Target, a carrier domain-containing protein from an archaeon: MTIEEKVKSIIAFLLDIEESKIKLSDNLIDTLDFDSMDIVEFMMRLEEEFNIVEEEFNIEILDLDFYRIITVKDVINYIEKNNETS

Starting design, a 94-residue minibinder: PKRRDEIDRKEIEEERRRRRKFNRFMRFMAEELAKAAEELKEEGEEEYLEEVLEEKAESYVRRFERLSEVDDDLEDYLGELAERLKEIIEELLR

The two are predicted to dock like this:
Amino acid sequence: MTIEEKVKSIIAFLLDIEESKIKLSDNLIDTLDFDSMDIVEFMMRLEEEFNIVEEEFNIEILDLDFYRIITVKDVINYIEKNNETS
Amino acid sequence: PKRRDEIDRKEIEEERRRRRKFNRFMRFMAEELAKAAEELKEEGEEEYLEEVLEEKAESYVRRFERLSEVDDDLEDYLGELAERLKEIIEELLR
């Protein structure tokens, strides 16, 4: 599965929706209605799925004021930057 | 009466939603602890099992504690989280 497919699969699971409903431009909070628990679980699932170190990934994303501007595309871009080569 | 009943239903539904998400989160953490335990056993590293599982659980508790600092409704779950993680680890150590 591609990174995009894996990320969308996790979002679909957490929200109990069809993957086809998820757009790259969707804001996690404003469009997809993630609450604080959704965000924490999402980030933890991404860390395990992509072998991301908590300190490099989680601290900036757990800033709740920052979450309001995060889109699905932003998550994918961050993972691509820290992918298997990082 | 009518307005009060509507408020009560929203509060009950919100608590049920929080409980469902907490249970989903607990399942995720239980699965991750079990995977870590299995990996240690497969690598012949069982002597580190308790230490690794406890460190992982402490990290989970710290993350949830930070979450409860920004979401007051979750503070009541912190004690339950710590106790359930302890139980999960005890089962994995048997």
């Amino acid at each position: 599965m591609t990174i995009e497919e894996k990320v969308k699969s996790i979002i679909a699971f957490l929200l109990d929706i069809e993957e086809s409903k998820i757009k790259l431009s969707d804001n996690l909070i404003d469009t997809l209605d993630f609450d604080s628990m959704d965000i924490v679980e999402f980030m933890m699932r991404l860390e395990e799925e992509f072998n991301i170190v908590e300190e490099e990934f989680n601290i900036e994303i757990l800033d709740l004021d920052f979450y309001r501007i995060i889109t699905v595309k932003d998550v994918i871009n961050y993972i691509e930057k820290n992918n298997e080569t990082s | 009466p009518k307005r009060r009943d509507e408020i009560d239903r929203k509060e009950i539904e919100e608590e049920r939603r929080r409980r469902r998400k907490f249970n989903r989160f607990m399942r995720f953490m239980a699965e991750e602890l079990a995977k870590a335990a299995e990996e240690l056993k497969e690598e012949g590293e069982e002597e580190y099992l308790e230490e690794v599982l406890e460190e992982k659980a402490e990290s989970y508790v710290r993350r949830f504690e930070r979450l409860s600092e920004v979401d007051d409704d979750l503070e009541d779950y912190l004690g339950e989280l710590a106790e359930r993680l302890k139980e999960i680890i005890e089962e994995l150590l048997r």

The site is mostly helical. The target offers a hydrophobic surface including Met37, Val40 and Met44, bordered by the acidic Asp35, Asp38, Glu41, Glu47 and Glu48. The binder meets it chiefly with its first two helices. All structures and binding changes here are a computational model's predictions, with nothing measured. Each variant is built on and compared with the baseline, the best design so far, and its mutations are kept only if it does better.

## Variant 1: K21M

Put simply, K21M is predicted to make this binder stick to the target far less tightly. In the binder's first helix, Lys21 forms salt bridges with target Asp35 and Asp38 and lies against Met37. Methionine has a similar length but no charge, and this variant cannot be placed reliably on the target. The lost charge pairing is the likely cause.

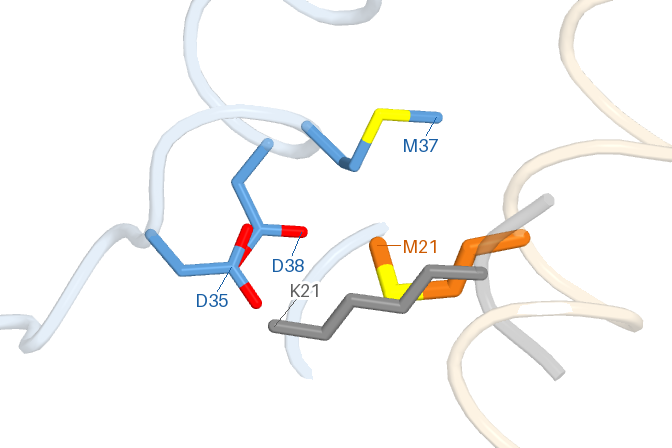
K21M beside target Asp35, Met37 and Asp38, with the old side chain in gray, the new one in orange and target residues in blue. Only one of the repeated predictions is pictured each time, with dashes for its possible hydrogen bonds; the description keeps to bonds found in a majority of the models.

## Variant 2: F25L

Predicted binding after F25L: improved. Binder Phe25, also in the first helix, touches target Val40, Glu41 and Met44. Leucine touches only Glu41, to which its backbone now makes a hydrogen bond. Meanwhile, binder Phe28 and Tyr60 both reach target Glu48, the latter by a hydrogen bond. A smaller side chain may let the helices settle more closely. F25L joins the baseline.

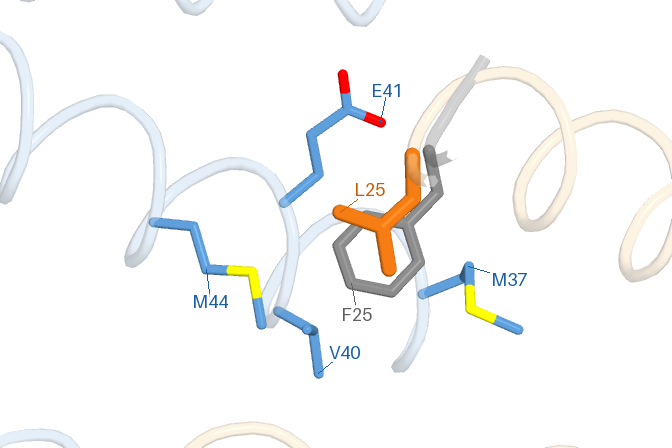
F25L with target Met37, Val40, Glu41 and Met44.

## Variant 3: R66Q

The R66Q variant, modelled with the target, is seemingly no different as a binder. Arg66, in the binder's second helix, only grazes target Asn58. Glutamine hydrogen-bonds to that residue and touches target Leu62, but these additions bring no evident benefit.

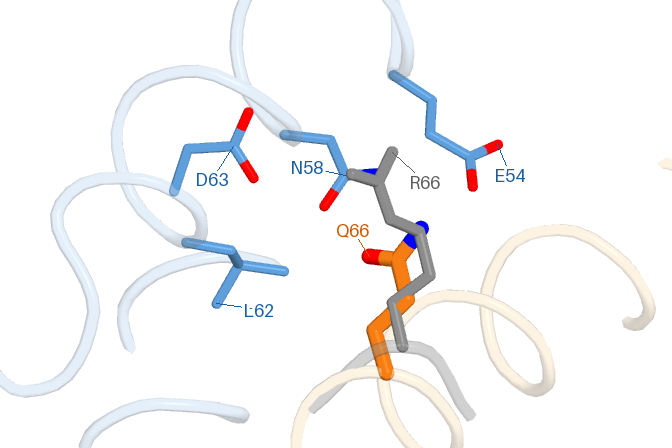
R66Q near target Asn58 and Leu62.

## Variant 4: L25G, F28Y, L67Q

Together, L25G, F28Y and L67Q leave the binder's predicted grip about as it was. Gly25 keeps the backbone bond to target Glu41, while Tyr28 stays against target Met44 and Arg45 but loses Glu48. In the second helix, Leu67 touches target Ile39, Val40 and Tyr67; glutamine gives up Ile39 and hydrogen-bonds to target Ser36 and Tyr67. Gains and losses could cancel, but tolerance of glycine hints that F25L helped mainly by removing bulk.

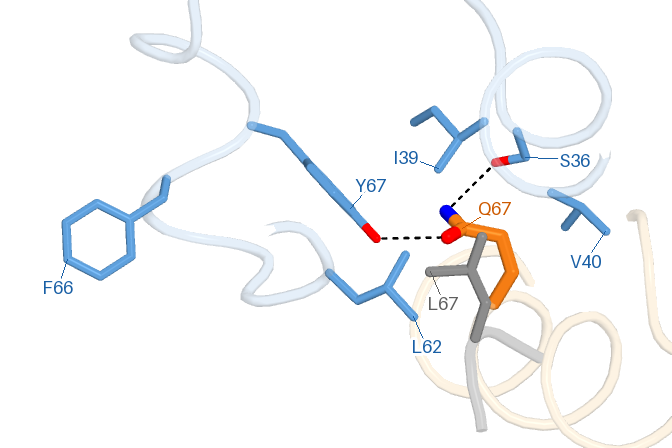
L67Q among target Ser36, Ile39, Val40 and Tyr67.

## Variant 5: L67E

Predicted binding after L67E: essentially unchanged. Of leucine's partners on the target, glutamate keeps only Val40. Elsewhere, binder Leu25 gains target Met44, and binder Ser59 loses its hydrogen bond to target Glu54. A charge beside hydrophobic residues is often costly, so this position may be partly exposed to water.

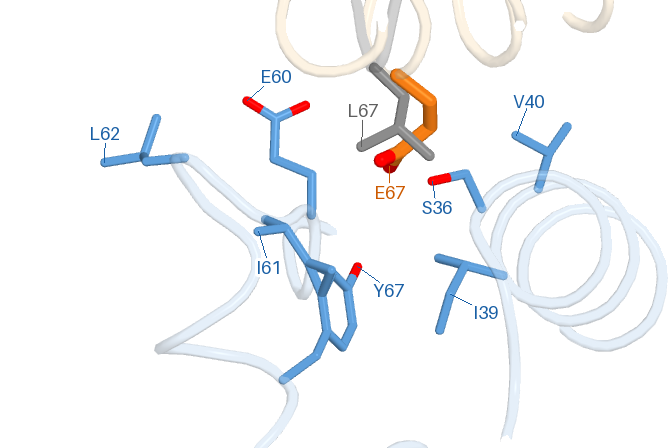
L67E near target Ile39, Val40 and Tyr67.

## Variant 6: L25H

In the modelled complex, the L25H variant seems to bind about as well as the baseline. Histidine hydrogen-bonds to target Glu41 and extends the contact to Met37 and Met44, but binder Phe28 and Tyr60 lose target Glu48, and binder Met29 loses Met44. Leucine, glycine and histidine are all smaller than phenylalanine, which fits the idea that size matters here more than polarity.

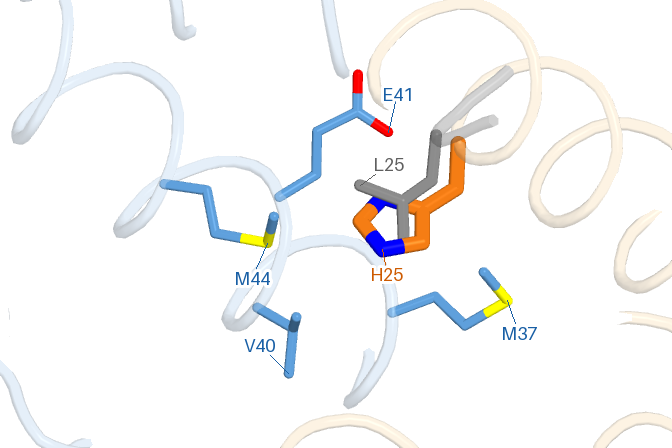
L25H with target Met37, Val40, Glu41 and Met44.

## Variant 7: K21R, F28A, R62M

Combined, K21R, F28A and R62M are predicted to make the binder hold on far less tightly. Arg21 keeps the salt bridge to target Asp38 but not Asp35. Ala28 touches target Glu41 in place of the ring's partners, Met44, Arg45 and Glu48. In the second helix, Met62 loses arginine's salt bridge to target Glu54. Binder Lys56 and Tyr60 also release Glu48, though binder Lys35 picks it up. Any of the mutations could contribute to the drop.

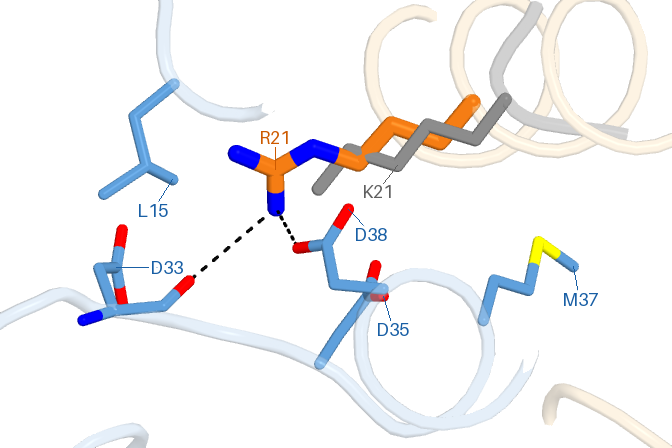
K21R near target Asp35, Met37 and Asp38.

## Variant 8: E32R, L67K, L74I

Expected binding after E32R, L67K and L74I: about the same. In the first helix, Arg32 turns a like-charge approach to target Glu48 into a salt bridge. Lys67 keeps target Ile39 and Val40, trades Tyr67 for Ser36 and pairs with target Asp65. In the third helix, Ile74 touches target Ser36 and Met37 as leucine does. The new charge pairs bring no net gain, perhaps because water competes for them.

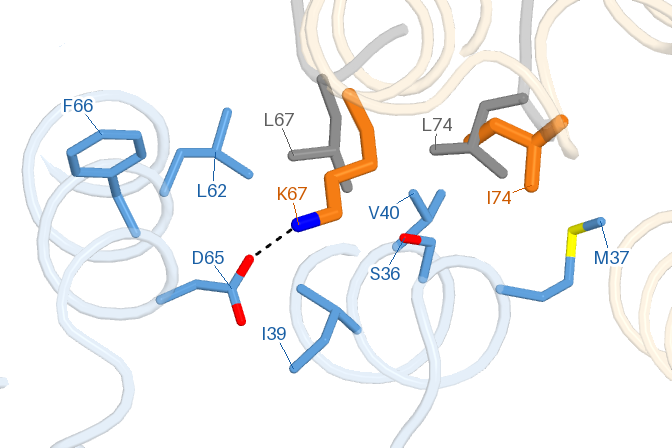
L67K and L74I near target Ser36, Met37, Ile39, Val40 and Asp65.

## Variant 9: S59H, R63I, L67M

The variant with S59H, R63I and L67M is, as modelled, a stronger binder. All three lie in the second helix. His59 hydrogen-bonds to target Glu47, whereas serine bonds to Glu54. Ile63 gives up arginine's salt bridge to Glu47 and sits against target Met44 and Asn58. Met67 keeps leucine's partners and adds target Ser36 and Leu62, while binder Leu25 gains Met44.

Broader hydrophobic contact, with histidine taking over Glu47, is a plausible explanation, though no single mutation can be credited. All three join the baseline.

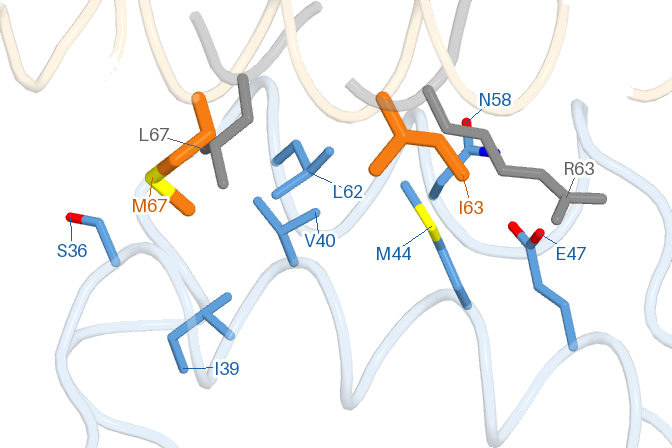
L67M and R63I with target Ser36, Ile39, Val40, Met44, Asn58 and Leu62.

## Variant 10: R18K, R24H, E32D

In short, R18K, R24H and E32D are predicted to loosen the binder's hold. In the first helix, Arg24 forms salt bridges with target Asp38 and Glu41, touches Phe13 and Leu14, and hydrogen-bonds to the Leu14 backbone. The shorter, mostly neutral histidine retains only Phe13 and a hydrogen bond to Glu41. Lys18 remains marginal, and Asp32 still sits close to target Glu48, which binder Lys56 and Tyr60 release. Losing Arg24 is the likeliest cause, but it is not tested alone.

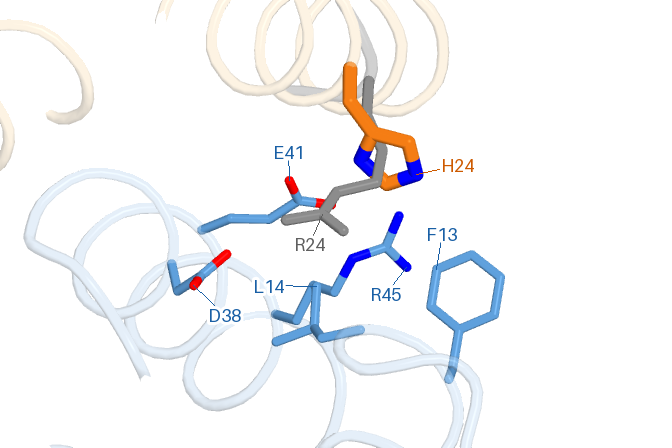
R24H with target Phe13, Leu14, Asp38 and Glu41.

## Variant 11: R66K

Computed binding after R66K: little changed. In the current baseline, binder Arg66 rests against target Ile59 and Leu62. Lysine keeps the charge and the Leu62 contact, so touching Ile59 appears dispensable.

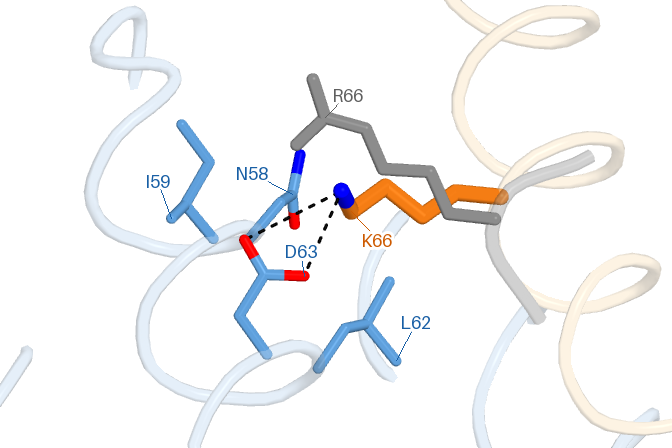
R66K near target Ile59 and Leu62.

## Variant 12: E32A, R66Q, R94Q

Modelled with the target, the variant with E32A, R66Q and R94Q looks about equal to the baseline. Ala32 removes the negative charge beside target Glu48, Gln66 keeps only target Leu62, and the binder's last residue makes no lasting contact in either form. Binder Leu25 loses target Met44 and binder Tyr60 loses its bond to Glu48, at no apparent net cost.

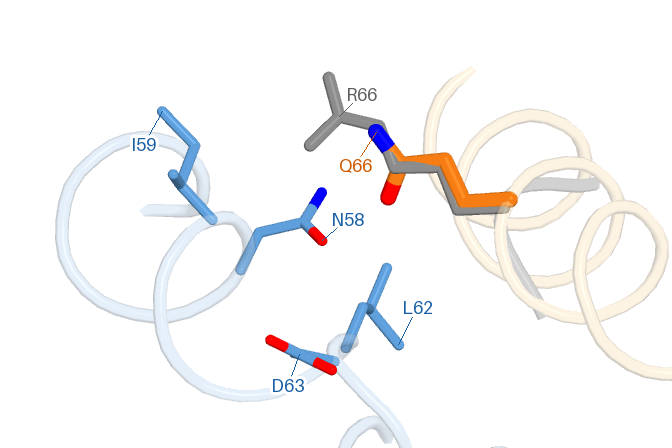
R66Q near target Asn58, Ile59 and Leu62.

## Variant 13: E32A

On its own, E32A is predicted to leave the binder sticking much as before. Glutamate lies against target Glu48, while alanine hardly reaches it. Removing a like-charge pair might seem an easy gain, but any repulsion is probably mild or offset by the contact that is lost.

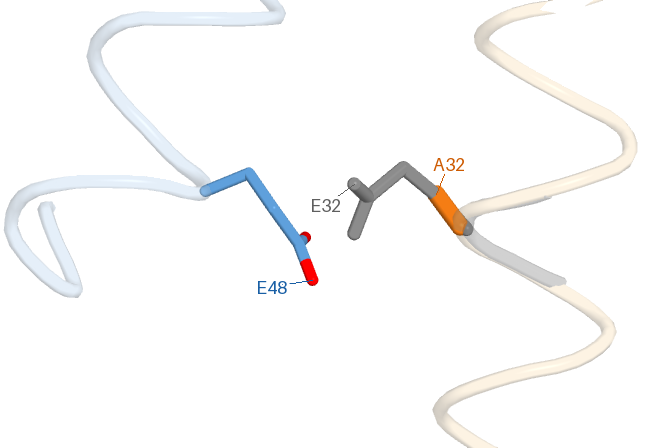
E32A beside target Glu48.

## Variant 14: V70I

Predicted binding after V70I: about the same. Val70, at the end of the binder's second helix, just brushes target Tyr67. Isoleucine's extra carbon makes a fuller contact with it, apparently too small an addition to matter.

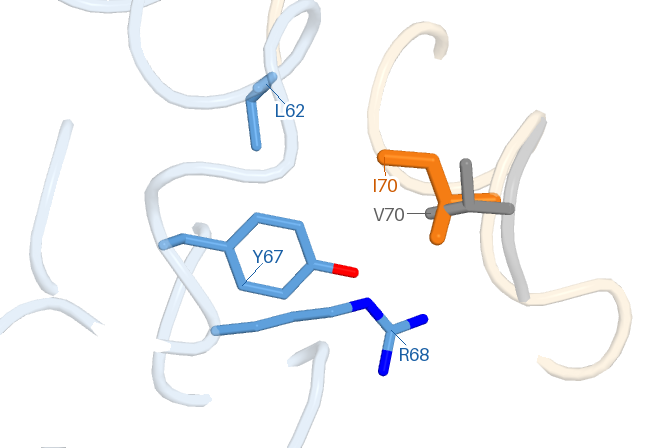
V70I near target Leu62, Tyr67 and Arg68.

## Variant 15: F22W

The F22W variant is seemingly no stronger or weaker in the modelled complex. Both rings lie against target Met37 from the binder's first helix, and binder Val70 also gains target Tyr67. The larger ring is accommodated but finds no new partner.

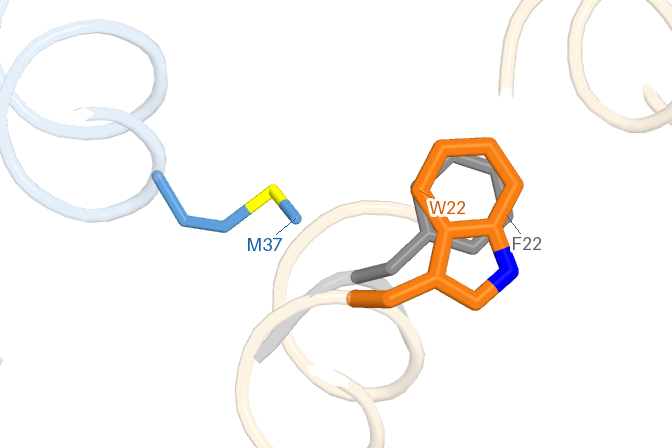
F22W beside target Met37.

## Variant 16: I7M, E65K, R94Q

Taken together, I7M, E65K and R94Q make little difference to how tightly the binder is expected to stick. These positions, in the first helix, the second helix and the tail, make no lasting target contact before or after. That probably explains why even a charge reversal passes unnoticed.

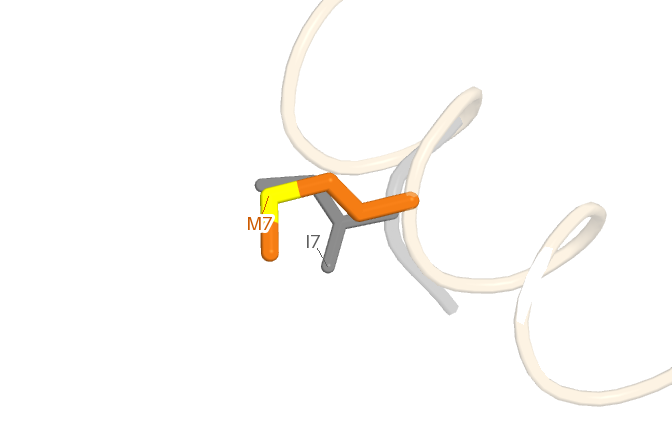
I7M, with no target residue close enough to be drawn.

## Variant 17: R18H, R66S, D71E

Modelled binding after R18H, R66S and D71E: essentially unchanged. His18 and Ser66 only skim the target. In the binder's loop, Asp71 hydrogen-bonds to target Ser36; the longer glutamate instead bonds to target Tyr67 and forms a salt bridge with Arg68, while binder Asp73 takes over the Ser36 bond. This looks like an even exchange of polar contacts.

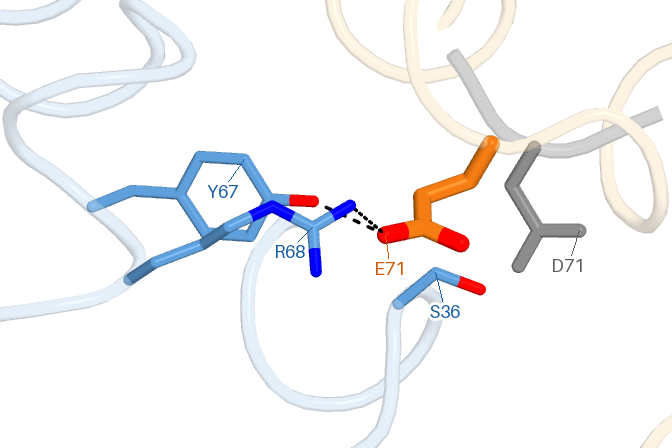
D71E with target Ser36, Tyr67 and Arg68.

## Variant 18: M29Q

The M29Q variant, as modelled, binds much like the baseline. From the binder's first helix, methionine and glutamine both lie against target Met44. Their similar length may matter more here than their difference in polarity.

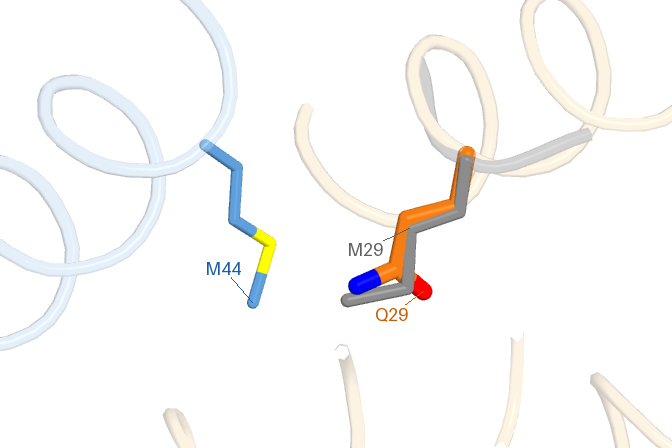
M29Q beside target Met44.

## Variant 19: R66A

Put simply, R66A leaves the binder's predicted hold about where it was. Alanine loses target Ile59 and only grazes Leu62. With glutamine, lysine and serine also tolerated, binder position 66 seems to contribute little.

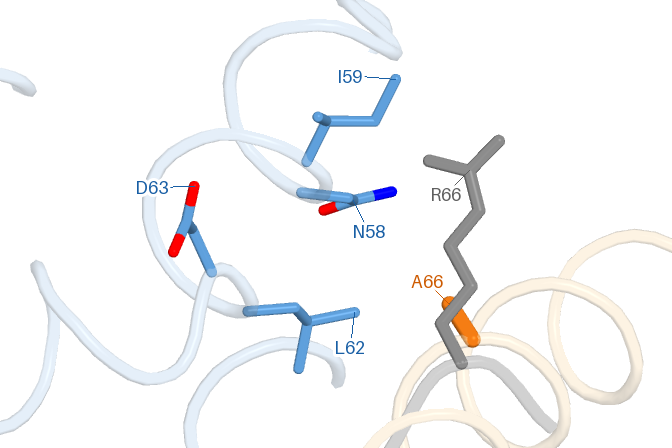
R66A near target Ile59 and Leu62.

## What this target wants

The best design is variant 9, which carries F25L, S59H, R63I and L67M. It is predicted to bind far better than the starting design, with a confidently modelled interface.

Final sequence: PKRRDEIDRKEIEEERRRRRKFNRLMRFMAEELAKAAEELKEEGEEEYLEEVLEEKAEHYVRIFERMSEVDDDLEDYLGELAERLKEIIEELLR

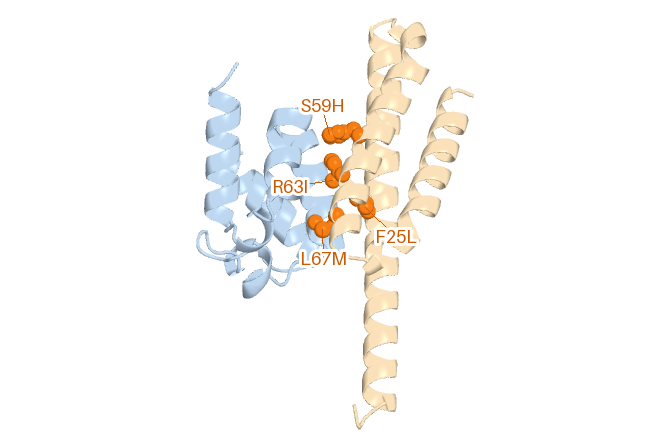
The whole final complex, with the target in pale blue, the binder in pale orange and the side chains that differ from the start as orange spheres.

The predictions favor long, positive side chains facing the target's Asp35, Asp38 and Glu41. The clearest case is binder Lys21, whose replacement by methionine alone causes a large predicted loss. Binder Arg24 and an aromatic ring at position 28, over target Met44 and Arg45, also look worth keeping, although that evidence comes from combined mutations.

At binder position 25, the predictions favor something smaller than phenylalanine, with leucine and histidine doing similarly well. Along the second helix, they favor His59, Ile63 and Met67 as a set: a hydrogen-bonding partner for target Glu47, then hydrophobic side chains covering target Met44, Ile39, Val40 and Leu62. Binder Phe22, Phe64 and Leu74 complete the interface around target Met37.

Binder positions 29, 32, 66 and 70 tolerate the substitutions tried, and extra polar contacts at the margins bring no predicted gain. The changes to avoid are removing the positive charge at 21, returning to phenylalanine at 25 and, less certainly, shortening the side chains at 24 and 28.